Tuning a minibinder against a bacterial DUF2283 protein

The surface this binder covered was made mostly of beta strands, with loops at its margins. It was rich in aspartate and glutamate, and among those acids lay a tyrosine and a few aliphatic side chains. The target was a bacterial DUF2283 domain-containing protein, and the sequence used may represent one domain of it.

Target sequence: MKIEYDKEADALYIQLKEVRVFDNIDIEDGVTIDVDEKGHIIGIEILDATKKLSRESLSNIIIENLPIEKVETVTI

The starting design was a 73-residue minibinder that met this surface with its third and fourth helices.

Starting sequence: NEEEALLARFKDPDVRRDMEFFLAKIRRAESEEEAVEALAELRMIARNAGLGLEALPLMKYAHGLVDEVRRRQ

Backbone model:
């Protein structure tokens, strides 16, 4: 799973799978779900992320019971 | 201009041409529905071009164009 954020655009993408986008589904203004050919979710795009989620939600991640082997943080 | 700078991040000229086509389609849309459909096509092209982070500023810009269409309604 890859989480991408652009600070200037205030836009967030959560890549659940690295596969080709076949279609997308609008949930609400600025929130879109990407799907594969079978209709399975592969990504989530959130525009105006700090307004929709808050800065606290974007800067604080709590992970419970997920069997994580590796976490990498990259700042560009 | 801002649009040109955003598109320059995508090296494939066929990809850039397709993106320009849908951006123009958003600007010329006569309804929100038409603008949203063009935005959806642009999103698929950008995500499938494989640039990840580079697609986010473009999507924010294009969403702004859709907002302009909404204001004309």
């Amino acid at each position: 799973m890859k989480i991408e954020y652009d600070k200037e655009a205030d836009a967030l993408y959560i890549q659940l799978k690295e596969v080709r986008v076949f279609d997308n589904i609008d949930i609400e203004d600025g929130v879109t779900i990407d799907v594969d050919e079978k209709g399975h979710i592969i990504g989530i795009e959130i525009l105006d992320a700090t307004k929709k989620l808050s800065r606290e939600s974007l800067s604080n991640i709590i992970i419970e019971n997920l069997p994580i082997e590796k976490v990498e943080t990259v700042t560009i | 201009n801002e649009e040109e700078a955003l598109l320059a991040r995508f090296k494939d000229p066929d990809v850039r041409r397709d993106m320009e086509f849908f951006l123009a389609k958003i600007r010329r849309a006569e309804s929100e529905e038409e603008a949203v459909e063009a935005l959806a096509e642009l999103r698929m092209i950008a995500r499938n071009a494989g640039l990840g982070l580079e697609a986010l500023p473009l999507m924010k810009y294009a969403h702004g164009l859709v907002d302009e269409v909404r204001r004309r309604q």

Each round made one or two swaps in the best design so far, called the reference. Every structure here, and every gain, loss or tie, was computed rather than measured.

1. A40S, in the binder's third helix, raised predicted affinity. Ala40 had hydrogen-bonded to the target's Asn24 through its backbone alone. Serine kept that bond and added another to the same residue, which probably explains the gain: a small hydroxyl can reach a polar neighbour without needing much room. The binder gave up two packing contacts, Leu56 with target Tyr13 and Pro57 with target Asp6, but this design became the reference.

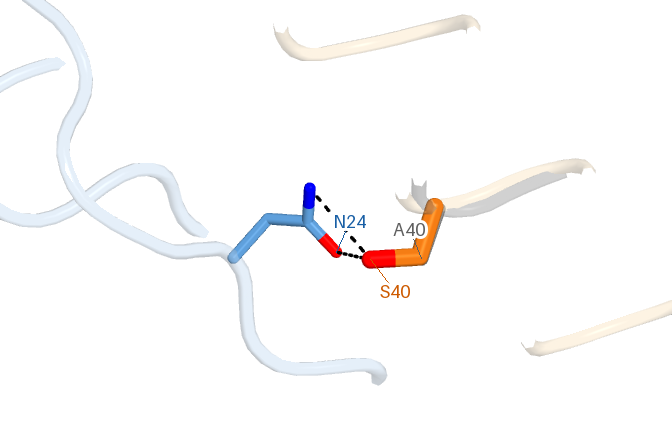
A40S beside the target's Asn24, with the old side chain in gray, the new one in orange and the target in blue. These views use one predicted model apiece and draw its polar contacts as dashes; a bond that most other predictions lack is treated as absent in the text.

2. With N48Y in the third helix and R70L in the fourth, predicted affinity fell sharply. Asn48 had rested against the target's Arg20 and Val21 and hydrogen-bonded to the Val21 backbone, while Arg70 had formed a salt bridge with target Asp29. Neither replacement found a lasting partner. The binder's Arg47 also left target Glu4 for Asp34 and Glu45. Either swap, or both, could have been responsible.

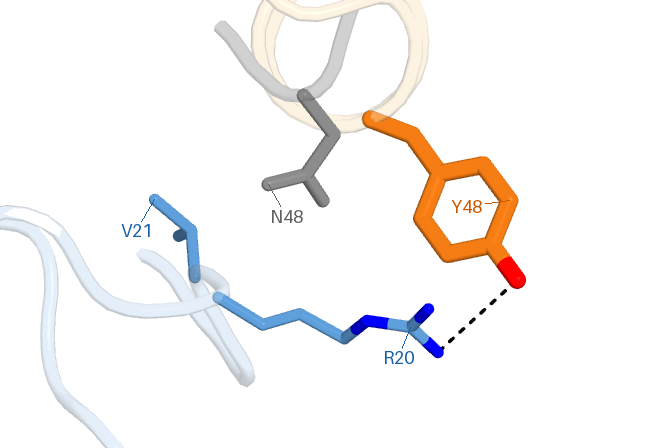
N48Y with the target's Arg20 and Val21.

3. R47L, in the third helix, was predicted to be very harmful. Arg47 had done two jobs, pairing its charge with the target's Glu4 and lying against Tyr13. Leucine is shorter and cannot make a salt bridge. The variant could not be placed on the target with confidence, so its contacts were unknown.

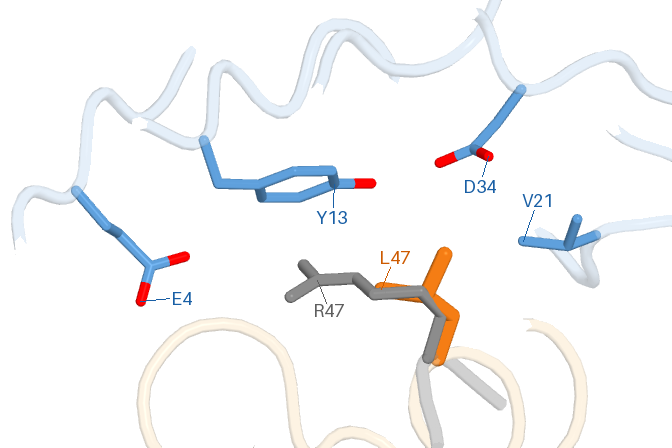
R47L among the target's Glu4, Tyr13, Val21 and Asp34.

4. Predicted affinity rose when M19L and M44K were made together. Position 19, in the second helix, had no persistent contact with the target before or after. In the third helix, Met44 had packed against target Asp23, whereas lysine only brushed the stretch from Val21 to Asn24. A positive charge may suit this acidic neighbourhood, though neither swap was tested alone. The binder's Leu53 gained a backbone hydrogen bond to target Glu4, and the packing lost in round 1 returned, while its Arg43 lost a hydrogen bond to target Asn24. Both swaps were carried forward.

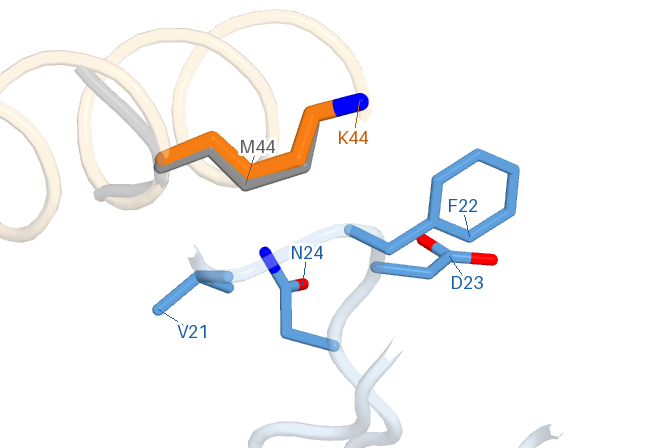
M44K alongside the target's Val21, Phe22, Asp23 and Asn24.

5. R43T sent predicted affinity far below the reference. From the third helix, Arg43 had lain against the target's Thr32 and formed a salt bridge with Glu45. No reliable binding arrangement emerged with threonine, plausibly because it has neither the reach nor the charge for that pairing.

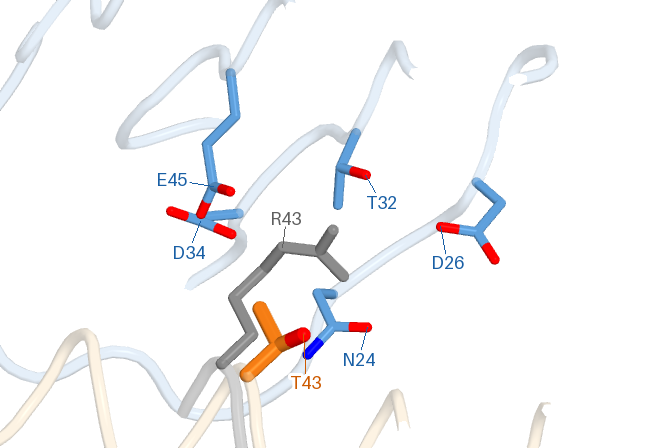
R43T with the target's Asn24, Asp26, Thr32, Asp34 and Glu45.

6. R47M brought a large fall in predicted affinity. Methionine preserved the packing against target Tyr13, but lost the Glu4 salt bridge and the contact with Val21. The binder's Leu53 and Leu56 also let go of target Glu4, and a new salt bridge from binder Arg9 to target Glu8 did not compensate. A long, flexible side chain without the charge was apparently not enough.

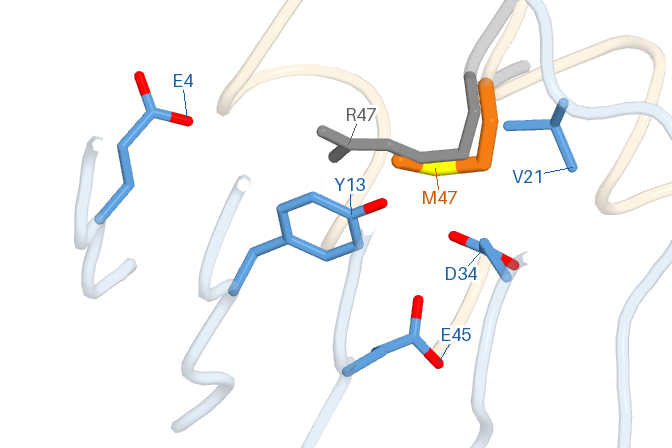
R47M near the target's Glu4, Tyr13, Val21, Asp34 and Glu45.

7. V36L, in the third helix, was predicted to be harmless but no help. Valine had only grazed the target's Asp26, and the larger leucine did the same, as a hydrocarbon has little to offer a carboxylate. The reference stayed as it was.

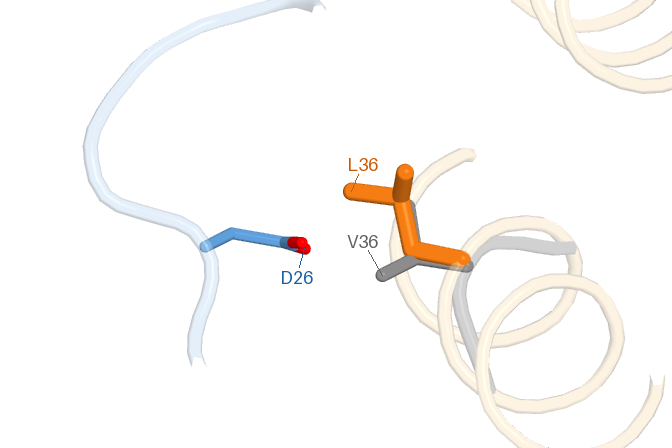
V36L next to the target's Asp26.

8. The pair R43G and R47P was predicted to be severely harmful. It removed the arginines that had paired with the target's Glu45 and Glu4, and the complex could no longer be modelled confidently. Glycine and proline also tend to destabilise helices, so damage to the third helix may have added to the loss of charge.

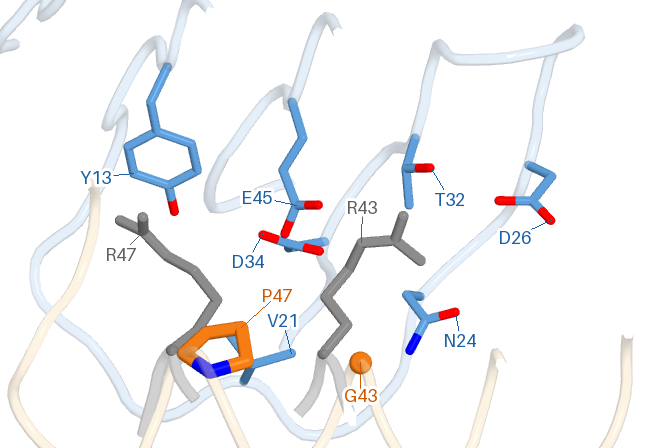
R43G and R47P with target residues including Tyr13, Thr32, Asp34 and Glu45.

9. After L53M and H63E, both in the fourth helix, predicted affinity fell steeply. Met53 touched the target's Glu4 and Asp6 but lacked leucine's backbone hydrogen bond to Glu4. His63 had hydrogen-bonded to target Asp29; glutamate put a negative charge beside that acid, although it still packed against Leu47. The binder's Glu32 came near Asp29 too, and its Arg47 traded target Glu4 for Asp34 and Glu45. Repulsion was a likely contributor, but the two swaps could not be separated.

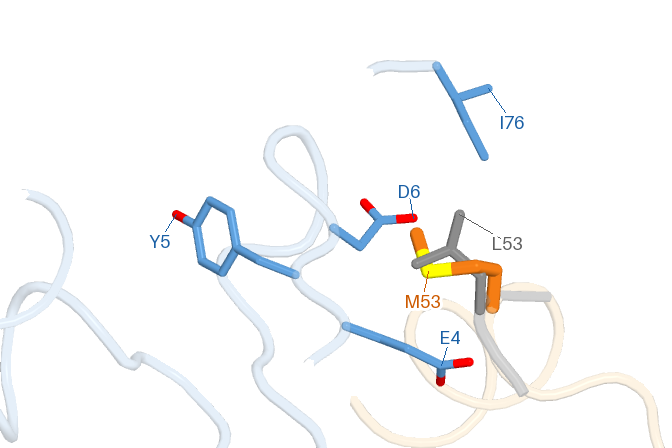
L53M with the target's Glu4, Tyr5, Asp6 and Ile76.

10. L53E and M59G, also in the fourth helix, left predicted affinity about level. Glu53 barely reached the target's Glu4 and Asp6, and Gly59 gave up methionine's packing against target Glu45. Meanwhile the binder's Lys44 settled against target Val21 and Phe22 and hydrogen-bonded to the Phe22 backbone. Those gains may have offset the losses, or the original side chains may have contributed little. Neither swap was kept.

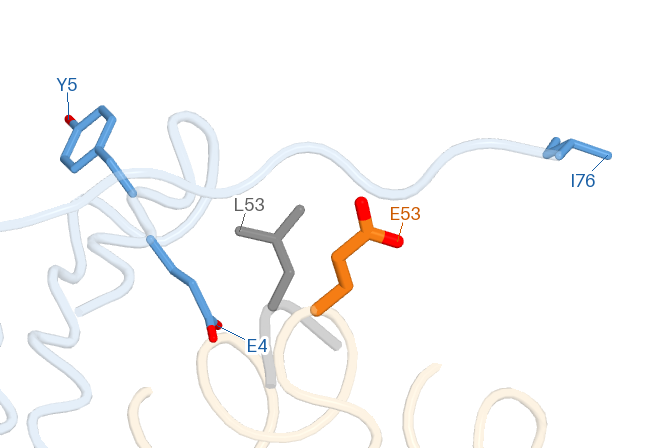
L53E with the target's Glu4, Tyr5 and Ile76.

11. V36A made no real difference to predicted affinity. Alanine lost valine's faint contact with target Asp26. Since both a larger and a smaller side chain were tolerated, this position seemed to add little to the interface. The reference kept its valine.

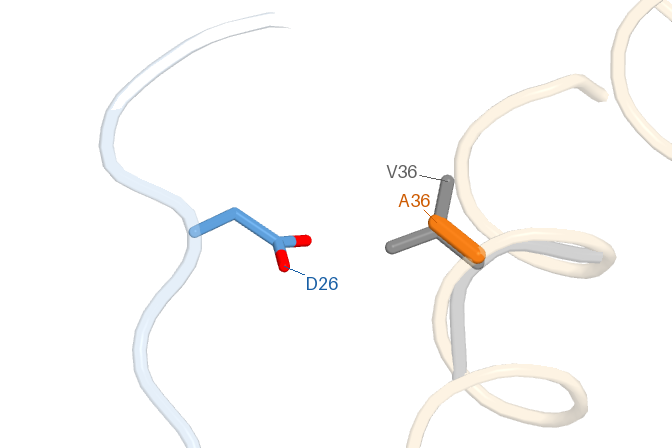
V36A next to the target's Asp26.

12. Predicted affinity fell with R47S. Serine still touched the target's Val21, but the Glu4 salt bridge and Tyr13 packing were gone, and the binder's Leu56 slipped off target Glu4 and Tyr5. The missing charge again offered a likely reason. The contacts did not explain why serine cost less than leucine or methionine had.

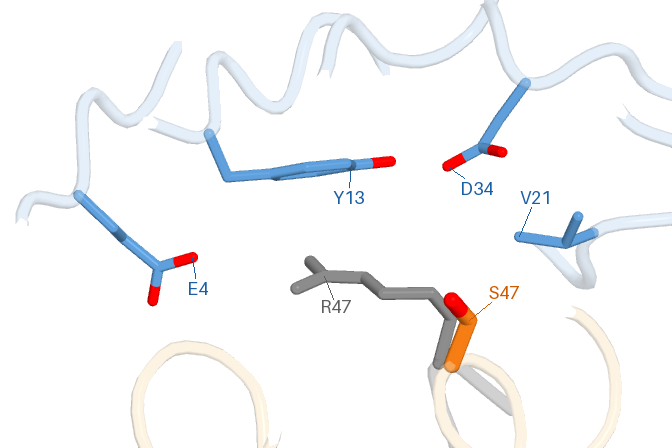
R47S among the target's Glu4, Tyr13, Val21 and Asp34.

13. L23A, in the binder's second helix, was predicted to be helpful. Neither leucine nor alanine made a sustained contact with the target, so the interface gave no explanation. Alanine favours helices, and a smaller side chain might have changed how the binder's own helices fitted together, but that is conjecture. This design became the reference.

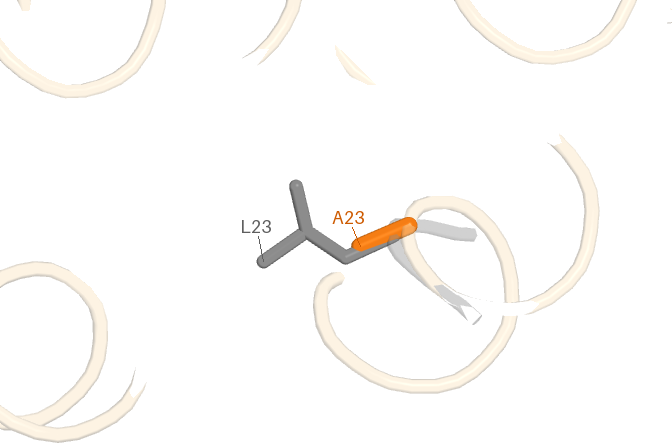
L23A in the binder, with no target residue close enough to be drawn.

14. N48S lowered predicted affinity by a wide margin. Serine only skimmed the target's Arg20 and Val21 and did not reproduce asparagine's hydrogen bond to the Val21 backbone. Although polar, it was probably too short to reach that loop. The binder's neighbouring Arg47 also switched from target Glu4 to Glu45.

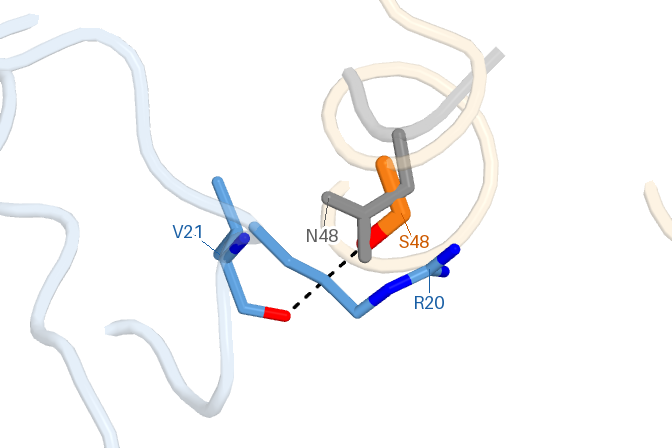
N48S with the target's Arg20 and Val21.

15. R47L, tried again on the updated reference, was predicted to be strongly harmful. This time the complex could be modelled, with leucine nestled against the target's Tyr13 and Val21. The Glu4 salt bridge was absent, and the binder's Leu56 lost touch with target Tyr5. As with methionine, hydrophobic packing appeared to be a poor substitute for the charge pair.

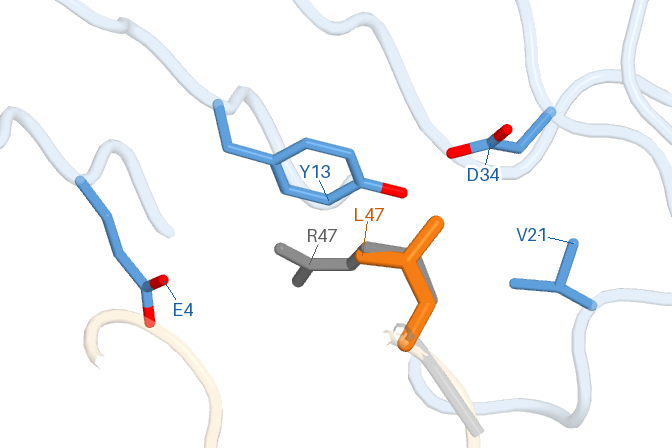
R47L with the target's Glu4, Tyr13, Val21 and Asp34.

16. Combining R47G with L56Y made predicted affinity fall heavily. In the reference, the fourth helix's Leu56 had sat among the target's Glu4, Tyr5, Asp6, Ala11 and Tyr13, where a bulkier tyrosine might not fit. The variant yielded no trustworthy pose to check that against, and losing the binder's Arg47 could have accounted for the result by itself.

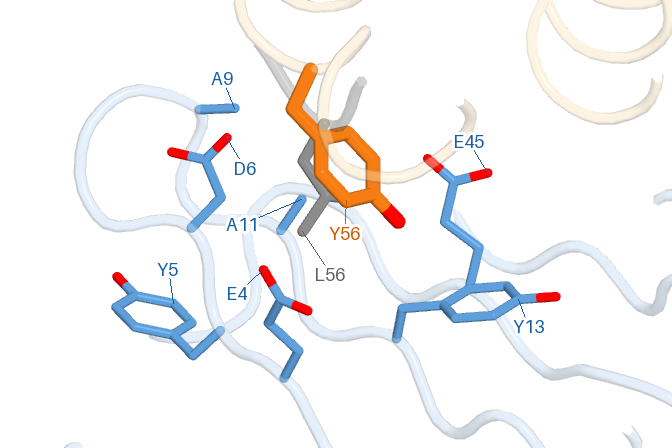
L56Y with target residues including Glu4, Tyr5, Asp6, Ala11 and Tyr13.

17. N48A was predicted to be highly harmful. Alanine, with no polar group on its side chain, lost both the hydrogen bond to the target's Val21 backbone and the packing against Arg20 and Val21. The binder's Arg43 exchanged its salt bridge with target Asp34 for hydrogen bonds to Asn24 and Thr32, and its Arg47 parted from target Glu4. Tyrosine and serine at position 48 had broken that Glu4 bridge too, suggesting that asparagine helped hold its neighbour in place.

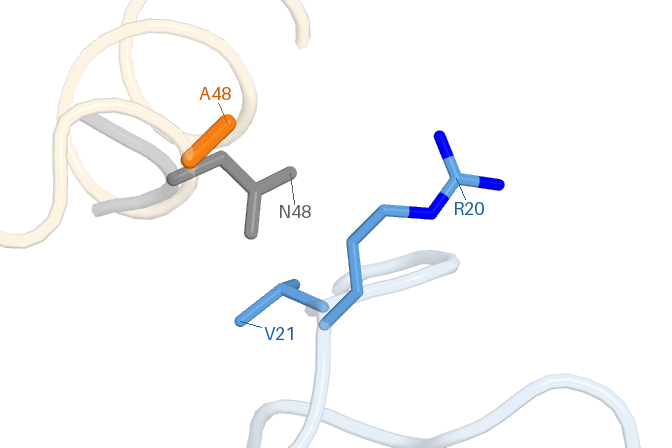
N48A with the target's Arg20 and Val21.

18. R47E together with N48S produced a large fall in predicted affinity. An acid replaced the arginine that had paired with target Glu4, and the asparagine that had gripped the Val21 backbone was gone. No dependable pose was found. Repulsion was plausible, but N48S had been very costly alone, so the glutamate's share was unknown.

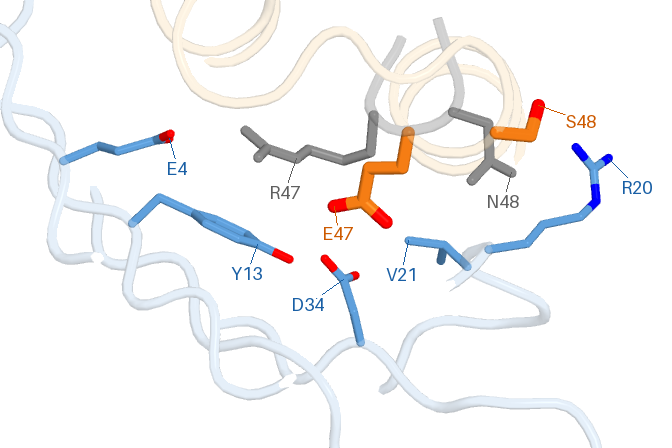
R47E and N48S laid onto the earlier design's pose, with the target's Glu4, Tyr13, Arg20, Val21 and Asp34.

The best design overall was the reference from round 13, carrying M19L, L23A, A40S and M44K. Its predicted affinity was far above that of the start, and its interface was modelled with confidence.

Final sequence: NEEEALLARFKDPDVRRDLEFFAAKIRRAESEEEAVEALSELRKIARNAGLGLEALPLMKYAHGLVDEVRRRQ

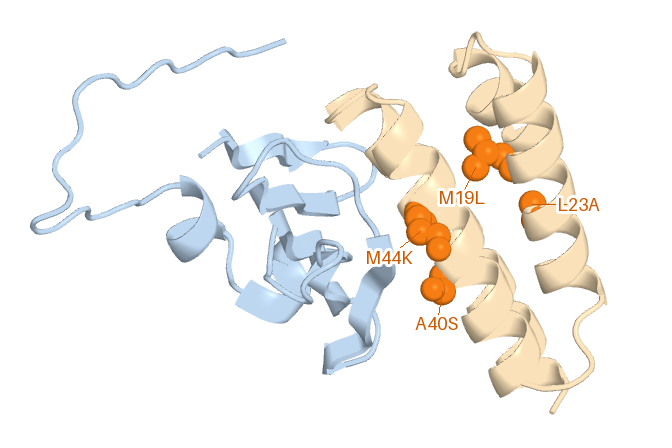
The whole final complex, with the target in pale blue, the binder in pale orange and the side chains that differ from the start as orange spheres.

Against this target, the predictions favoured long, positive side chains reaching from the binder's third helix to the acidic strands. Arg43 lay against target Thr32 and paired with Asp34 and Glu45, while Arg47 lay against target Tyr13 and paired with Glu4. Beside them, the preferred residue at binder position 48 was asparagine, polar and long enough to bond to the target's Val21 backbone. Every variant that replaced one of these three lost predicted affinity.

The predictions also favoured a small hydroxyl at binder position 40, facing target Asn24, and alanine at position 23, away from the interface. The binder's Lys44 ended up bonded to the target's Phe22 backbone, though its benefit was only seen together with M19L. On the fourth helix, the best design kept Leu56 against the patch around target Ala11 and Tyr13, Lys60 paired with target Asp48, and His63 and Arg70 on target Asp29, none of them tested alone. Binder position 36 looked tolerant, as did 53 and 59 in one joint change. The predictions argued against hydrophobic or short substitutes for the two third-helix arginines, against shrinking Asn48 and, less directly, against helix breakers in that helix or an added acid facing the target's own.